Interviewer: The target is the N-terminal cyclin domain of human Cyclin-T2: FFTREQLENTPSRRCGVEADKELSCRQQAANLIQEMGQRLNVSQLTINTAIVYMHRFYMHHSFTKFNKNIISSTALFLAAKVEEQARKLEHVIKVAHACLHPLEPLLDTKCDAYLQQTQELVILETIMLQTLGFEI

The starting design is a 94-residue minibinder: SVKDDLEELLRRVKELLAAARREVAANGGRLSPATIRRFEREVERMAAEFKRLKRAVAELERRGDTRNMPEKESLQIDIVLAIYMIRRTLRRAQ

A model of the two together, with the target as the first chain:
């Protein structure tokens, strides 16, 4: 867990994000992870692990540089593998889209937008792996 | 190919993880120091092979060969995670 003092010295704060806004972003990301995790039928342990990964990630990176929605999906995808409840990347991306755009058509997995999301998520997963210290 | 070598390494690391878990289950959740050292030696060999393959991927990227790069990156991530899970299994079995 992070102290109040640690949260006042985050990369987001140093990039000019106000304390209330950063807290709101963290809560929104945690809520999204919870919703996606439930729809993916992963355990609460996996969801909590993903939320911890998200919080640790944003102790090293700013919300102004890394979109909270994509990082939330990345954290959950990674946590699911770590907790042995792996889900297909396609399924994670589809569920994330459904959570974020509930009144829109389902994501077409044969379009360039989906391919770009897939490629971006792998890049972000690599960055998260490095950030969290999963080194050999 | 480097991709094929990554796929083979991932299969071997997953098999080692499964073997470590079977040993833990067969021994009531604990492993002898000798058994832990045996698994650690295997993990070290696989980690060394992974580092060589990681360099090979980096070399291909420097030369502009980006064929199957997302798949190679995903394989690398999965190997790192599987090695981490073996080490976690061994730590918990001490």
């Amino acid at each position: 867990f992070f102290t109040r003092e640690q949260l006042e010295n985050t990369p987001s704060r140093r990039c000019g994000v106000e304390a209330d806004k950063e807290l709101s972003c963290r809560q929104q990301a945690a809520n999204l992870i919870q919703e996606m995790g439930q729809r993916l039928n992963v355990s609460q342990l996996t969801i909590n692990t993903a939320i911890v990964y998200m919080h640790r990630f944003y102790m090293h990176h700013s919300f102004t540089k890394f979109n909270k929605n994509i990082i939330s999906s990345t954290a959950l995808f990674l946590a699911a593998k770590v907790e042995e409840q792996a889900r297909k990347l396609e399924h994670v991306i589809k569920v994330a889209h459904a959570c974020l755009h509930p009144l829109e058509p389902l994501l077409d997995t044969k379009c360039d937008a989906y391919l770009q999301q897939t490629q971006e998520l792998v890049i972000l997963e690599t960055i998260m792996l490095q950030t969290l210290g999963f080194e050999i | 190919s480097v991709k094929d070598d990554l796929e083979e390494l991932l299969r071997r690391v997953k098999e080692l993880l499964a073997a470590a878990r079977r040993e833990v289950a067969a021994n009531g959740g604990r492993l002898s120091p000798a058994t832990i050292r045996r698994f650690e030696r295997e993990v070290e060999r696989m980690a060394a092979e992974f580092k060589r393959l990681k360099r090979a991927v980096a070399e291909l990227e420097r030369r502009g060969d980006t064929r199957n790069m997302p798949e190679k990156e995903s394989l690398q991530i999965d190997i790192v995670l599987a090695i981490y899970m073996i080490r976690r299994t061994l730590r918990r079995a001490q």

Where does it sit?

Designer: Mainly with its third helix against target L78, V82, L129, F134 and I136, a hydrophobic surface bordered by charged K81, E84 and E125. All structures and binding outcomes here are computer predictions, not measurements.

Interviewer: What happens with E8R, P70L and I77V in the binder?

Designer: The predicted effect is positive, and this design becomes the parent for further substitutions. In helix 3, P70 only grazes target V122, whereas leucine packs against Q119 and V122. The smaller V77 retains target E125 and L129. Position 8, in helix 1, has no stable contact either way. The added packing may help, but no substitution is isolated.

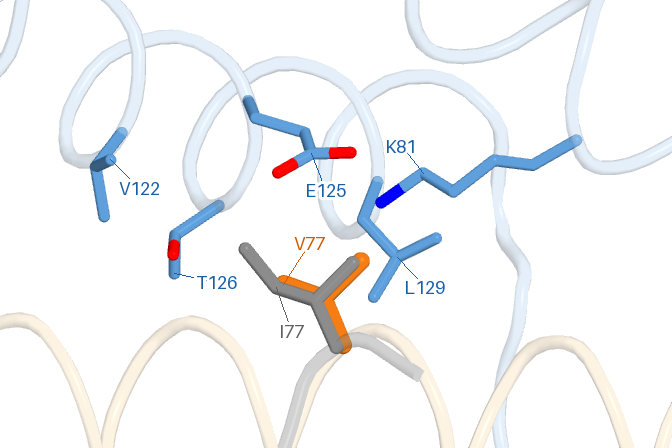
I77V near target E125, T126 and L129, with the old side chain gray, the new one orange and target residues blue. Here and below, any dashes link polar atoms that lie close in one sampled model; the text goes by what most predictions agree on, which may be fewer bonds.

Interviewer: And L81I alone?

Designer: Its predicted effect is positive, giving a new parent. This helix 3 residue keeps target L78 and K81 but trades L129 and F134 for V82, while binder M85 gains target E84. Branching nearer the backbone may suit this spot.

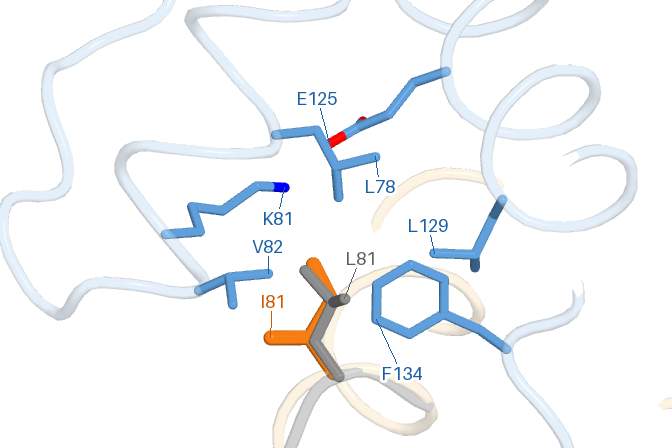
L81I among target L78, K81, V82, L129 and F134.

Interviewer: What about V77M with I81L?

Designer: The predicted effect is strongly negative, so the parent stays. M77 keeps target T126 and L129 but loses E125, and L81 resumes its earlier contacts. Binder K51, L70 and V80 each lose packing. Perhaps the long methionine disturbs how the helix lies.

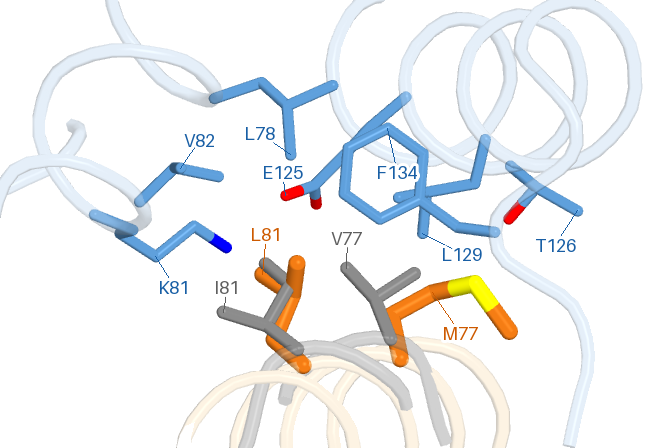
I81L and V77M with target L78, K81, T126 and L129.

Interviewer: How do R21E, E73A and V77M fare?

Designer: They have a strongly negative predicted effect. In helix 1, R21's salt bridge to target E84 becomes a meeting of like charges. In helix 3, alanine removes E73's hydrogen bond to target T126. M77 adds target V122, which apparently cannot compensate.

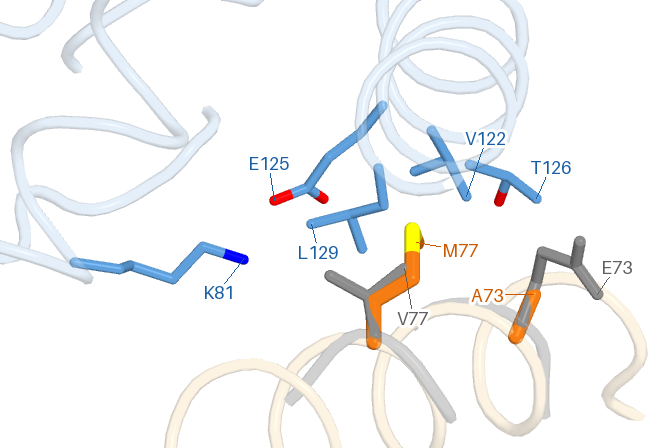
V77M and E73A near target V122, E125, T126 and L129.

Interviewer: And A47V, V77M and I81L?

Designer: Again the predicted effect is strongly negative. In helix 2, V47 packs against target I136, which alanine only brushes. M77 adds target V122, and L81 trades target V82 for F134. Every design with M77 loses the contact between binder V80 and target L129, which casts suspicion on methionine without isolating it.

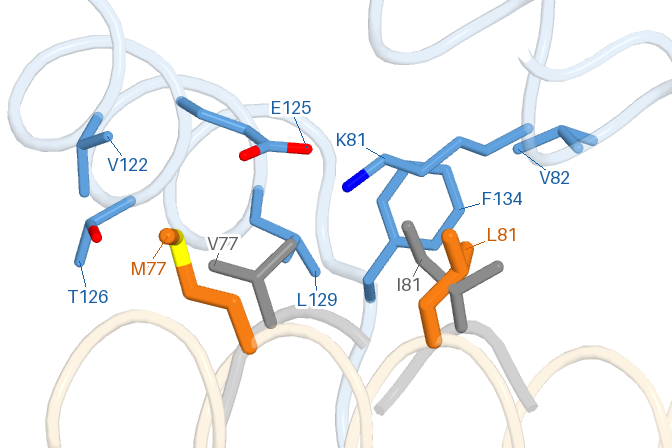
V77M and I81L beside target K81, V122, L129 and F134.

Interviewer: What does R87F do?

Designer: Alone, it has a large negative predicted effect. R87, in helix 3, hydrogen-bonds to the backbone of target E135, which a phenylalanine side chain cannot do. The design has no reliable placement, so that explanation is tentative.

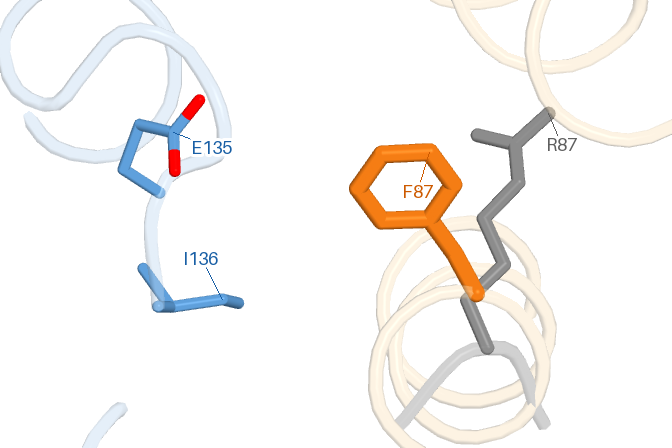
R87F near target E135 and I136.

Interviewer: What of R8E, K54Q and I81L?

Designer: The predicted effect is neutral, and the parent is kept. Positions 8 and 54, in helices 1 and 2, lack stable contacts before and after. L81 exchanges target V82 for L129 and F134, so leucine seems acceptable in this combination.

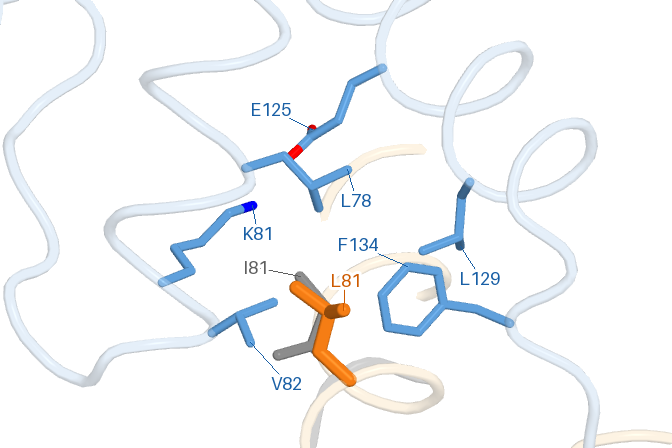
I81L among target L78, K81, V82, L129 and F134.

Interviewer: And V77R, D78E and R87M?

Designer: Together their predicted effect is negative. R77 forms a salt bridge with target E125, and E78 preserves the one to target K81. However, M87 gives up the backbone hydrogen bond, and binder L70 loses target Q119 and V122. A new charge pair may not repay those losses.

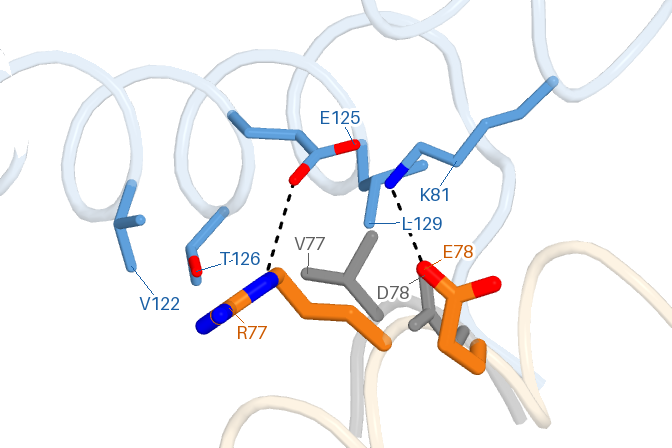
V77R and D78E with target K81, V122, E125 and L129.

Interviewer: How about R21H with L70A?

Designer: That pair is negative in predicted effect. Histidine loses the salt bridge to target E84, although binder R88 picks one up. Alanine leaves target Q119 and scarcely reaches V122. Both replacements may simply be too short.

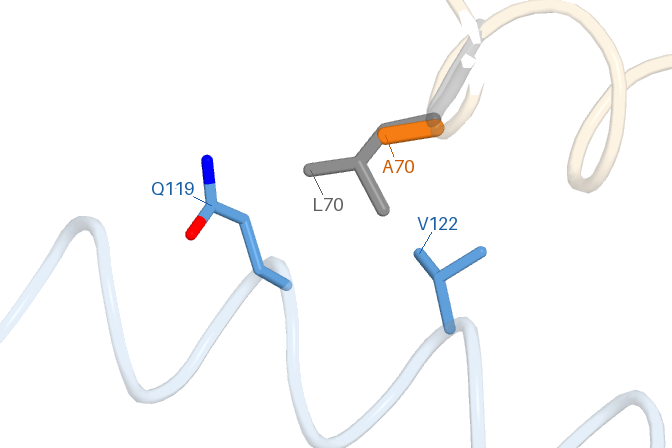
L70A beside target Q119 and V122.

Interviewer: And L70A, S74E and V80K?

Designer: The predicted effect is strongly negative, and the binder sits differently. V80, in helix 3, normally rests on target L129, F134 and I136, whereas lysine pairs with target E83. Position 74 goes from grazing target V122 to pairing with target R56, and A70 has no lasting contact. A charge plausibly suits V80's hydrophobic patch poorly.

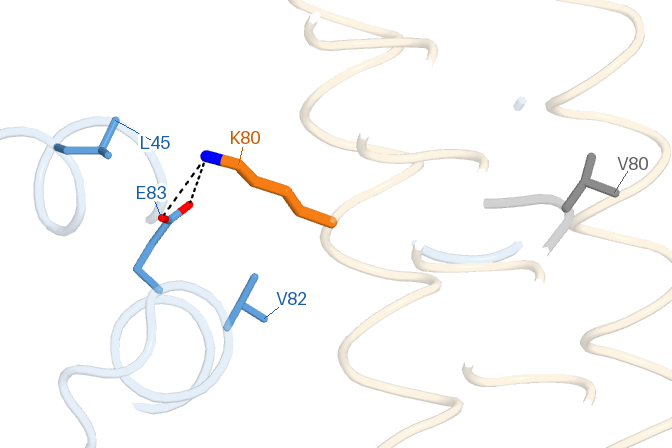
V80K with target L45, V82 and E83, the old binder laid onto the new pose.

Interviewer: What comes of L70Y, Y84I and R88L?

Designer: A large negative predicted effect, with no dependable pose. In the parent's third helix, L70 covers target Q119 and V122, Y84 meets target F134, and R88 bonds to target E83 and the V82 backbone. Leucine cannot replace those polar bonds, but the blame cannot be apportioned.

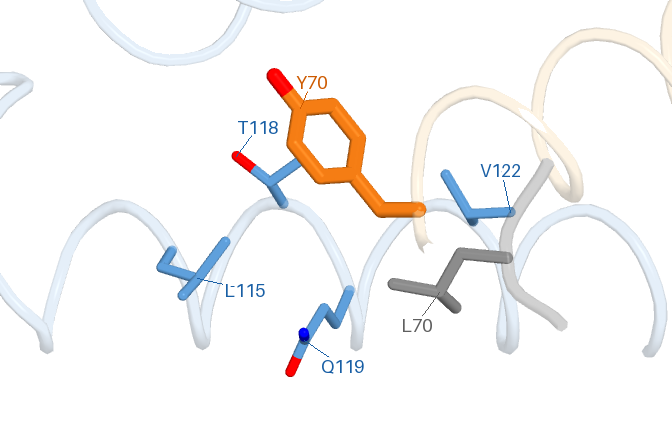
L70Y near target L115, T118, Q119 and V122.

Interviewer: What about R21H, F50E and M85I?

Designer: Here the predicted effect is strongly negative, and the binder's position is uncertain. The substitutions affect R21's salt bridge and M85's packing, both with target E84, and put a charge where F50, in helix 2, meets target I136. Any of them could contribute.

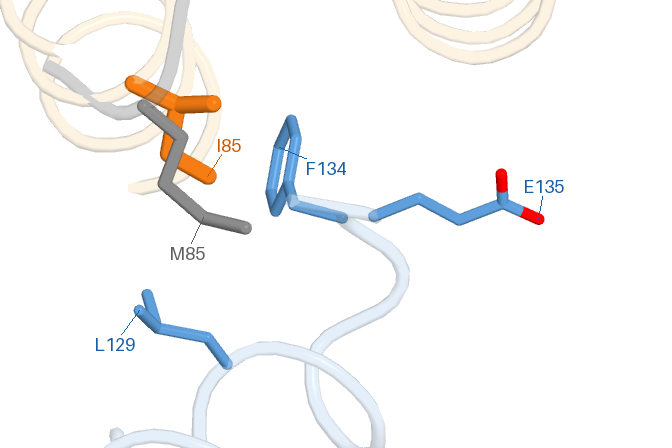
M85I with target L129, F134 and E135, the old binder laid onto the new pose.

Interviewer: And L17K with M85I?

Designer: The predicted effect is positive, and both carry forward into the new parent. L17, in helix 1, has no stable target contact, but lysine forms a salt bridge with target E84. I85, in helix 3, packs against that glutamate as methionine does. Another positive charge probably suits this acidic loop.

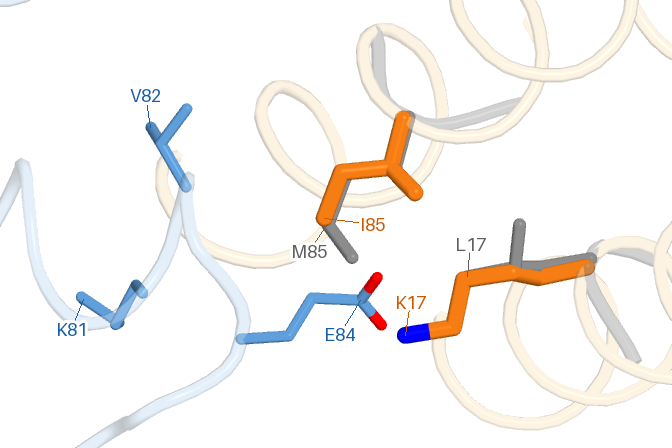
M85I and L17K near target K81, V82 and E84.

Interviewer: Does F50I change anything?

Designer: Its predicted effect is neutral, so it is not kept. Isoleucine still packs against target I136, a residue that binder K54 gains and binder I83 loses. An aromatic ring appears unnecessary here.

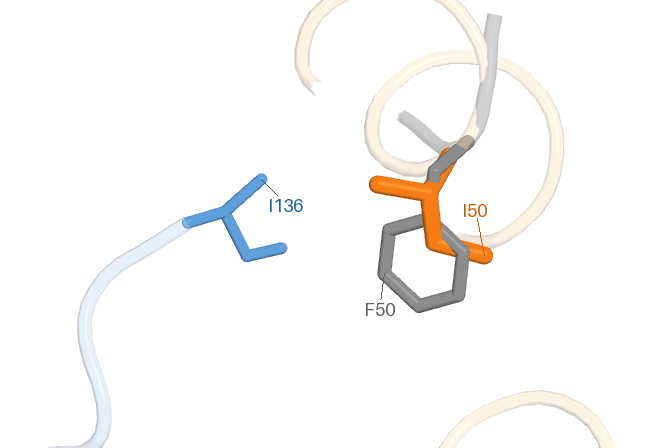
F50I beside target I136.

Interviewer: And A47Y with F50L?

Designer: They too are neutral in predicted effect. Position 47 shifts from target I136 to E135, and L50 loses steady contact with I136, while binder K54 packs there and hydrogen-bonds to its backbone. This edge seems able to rearrange.

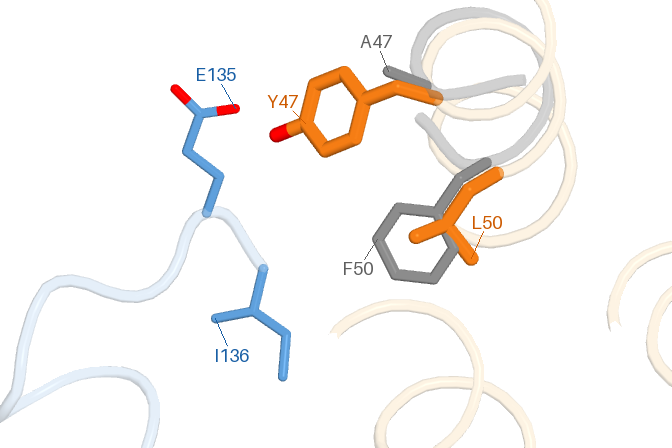
A47Y and F50L with target E135 and I136.

Interviewer: How do R8E, F50Q and I81L compare?

Designer: The predicted effect is roughly nil. Position 8 still has no stable partner, glutamine only skims target I136, and L81 again swaps target V82 for L129 and F134. Close packing from position 50 looks dispensable.

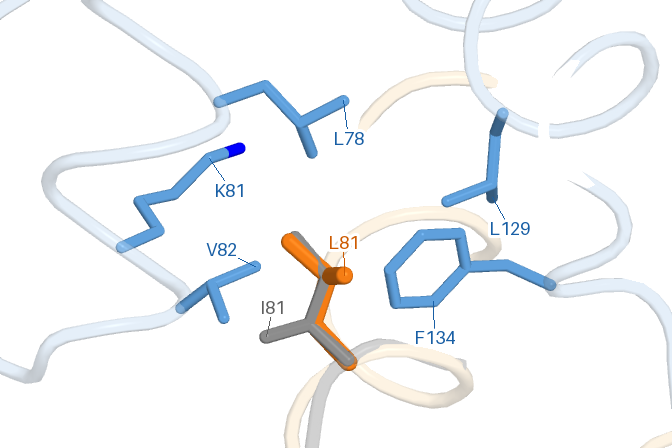
I81L with target L78, K81, V82, L129 and F134.

Interviewer: What about I81E?

Designer: Its predicted effect is strongly negative. Glutamate keeps target L78 and forms a salt bridge with target K81, but loses V82 and approaches the like-charged E125. Repulsion and the cost of burying a charge probably outweigh the new bridge.

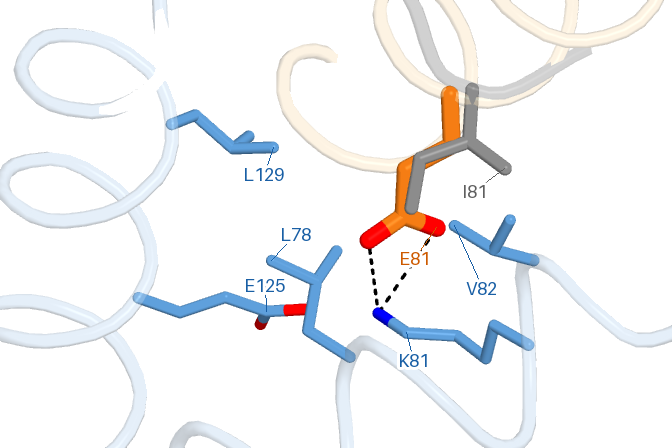
I81E among target L78, K81, V82 and E125.

Interviewer: And I85M?

Designer: Restoring methionine has a negative predicted effect. It keeps target E84 and adds V82, yet binder K17 loses its salt bridge to target E84. This isolates a preference for isoleucine in this parent, perhaps because its compact shape accommodates that bridge.

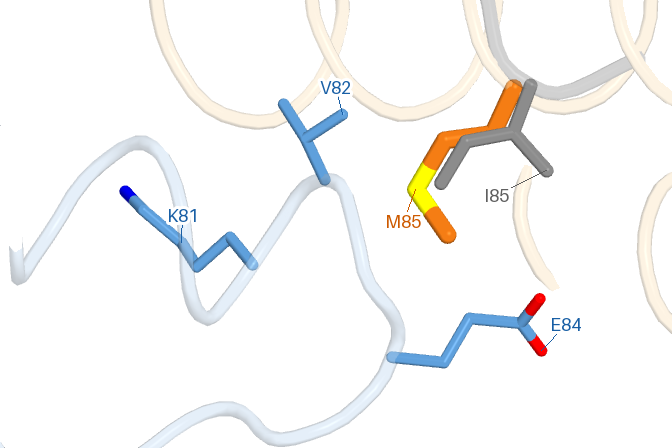
I85M near target K81, V82 and E84.

Interviewer: What do K51M and I81L do?

Designer: The predicted effect is neutral. In helix 2, M51 retains packing with target I136 but loses lysine's hydrogen bond to its backbone. L81 makes its usual exchange of target V82 for L129 and F134. The contacts do not explain why isoleucine's earlier advantage fades in such combinations.

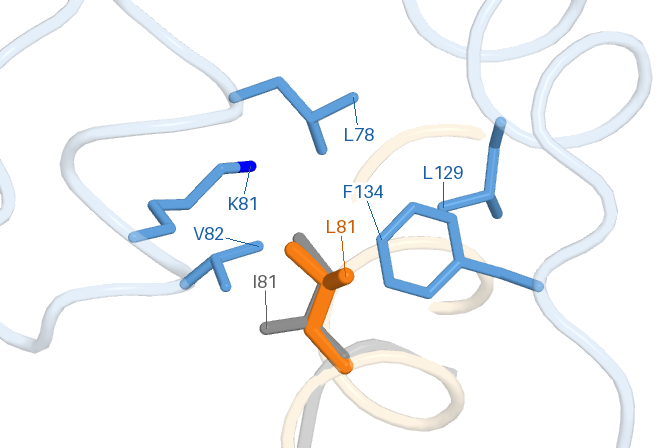
I81L beside target L78, K81, V82, L129 and F134.

Interviewer: Which design is best overall?

Designer: The one carrying E8R, L17K, P70L, I77V, L81I and M85I, with a confidently modelled interface and far better predicted binding than the start: SVKDDLERLLRRVKELKAAARREVAANGGRLSPATIRRFEREVERMAAEFKRLKRAVAELERRGDTRNMLEKESLQVDIVIAIYIIRRTLRRAQ

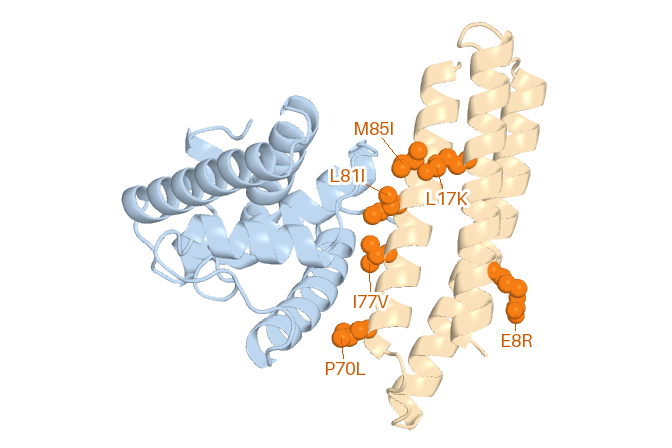
The final complex, with the target pale blue, the binder pale orange and side chains that differ from the start as orange spheres.

Interviewer: So what does this target want from a binder?

Designer: The predictions favor a hydrophobic face on helix 3: L70 against target Q119 and V122, compact valines at 77 and 80 against target L129, and isoleucines at 81 and 85, with leucine often tolerated at 81. Binder Y84 covers target V82 and F134, though it is never varied alone.

Around that face, they favor positive side chains at 17, 21 and 88 for target E84 and E83, along with keeping binder R87, E73 and an acid at 78. Helix 2, near target I136, is more forgiving. They disfavor glutamate at 81, phenylalanine at 87 and, judging from combined substitutions, long side chains at 77, lysine at 80 and alanine at 70. New salt bridges look most useful when they leave the hydrophobic packing intact.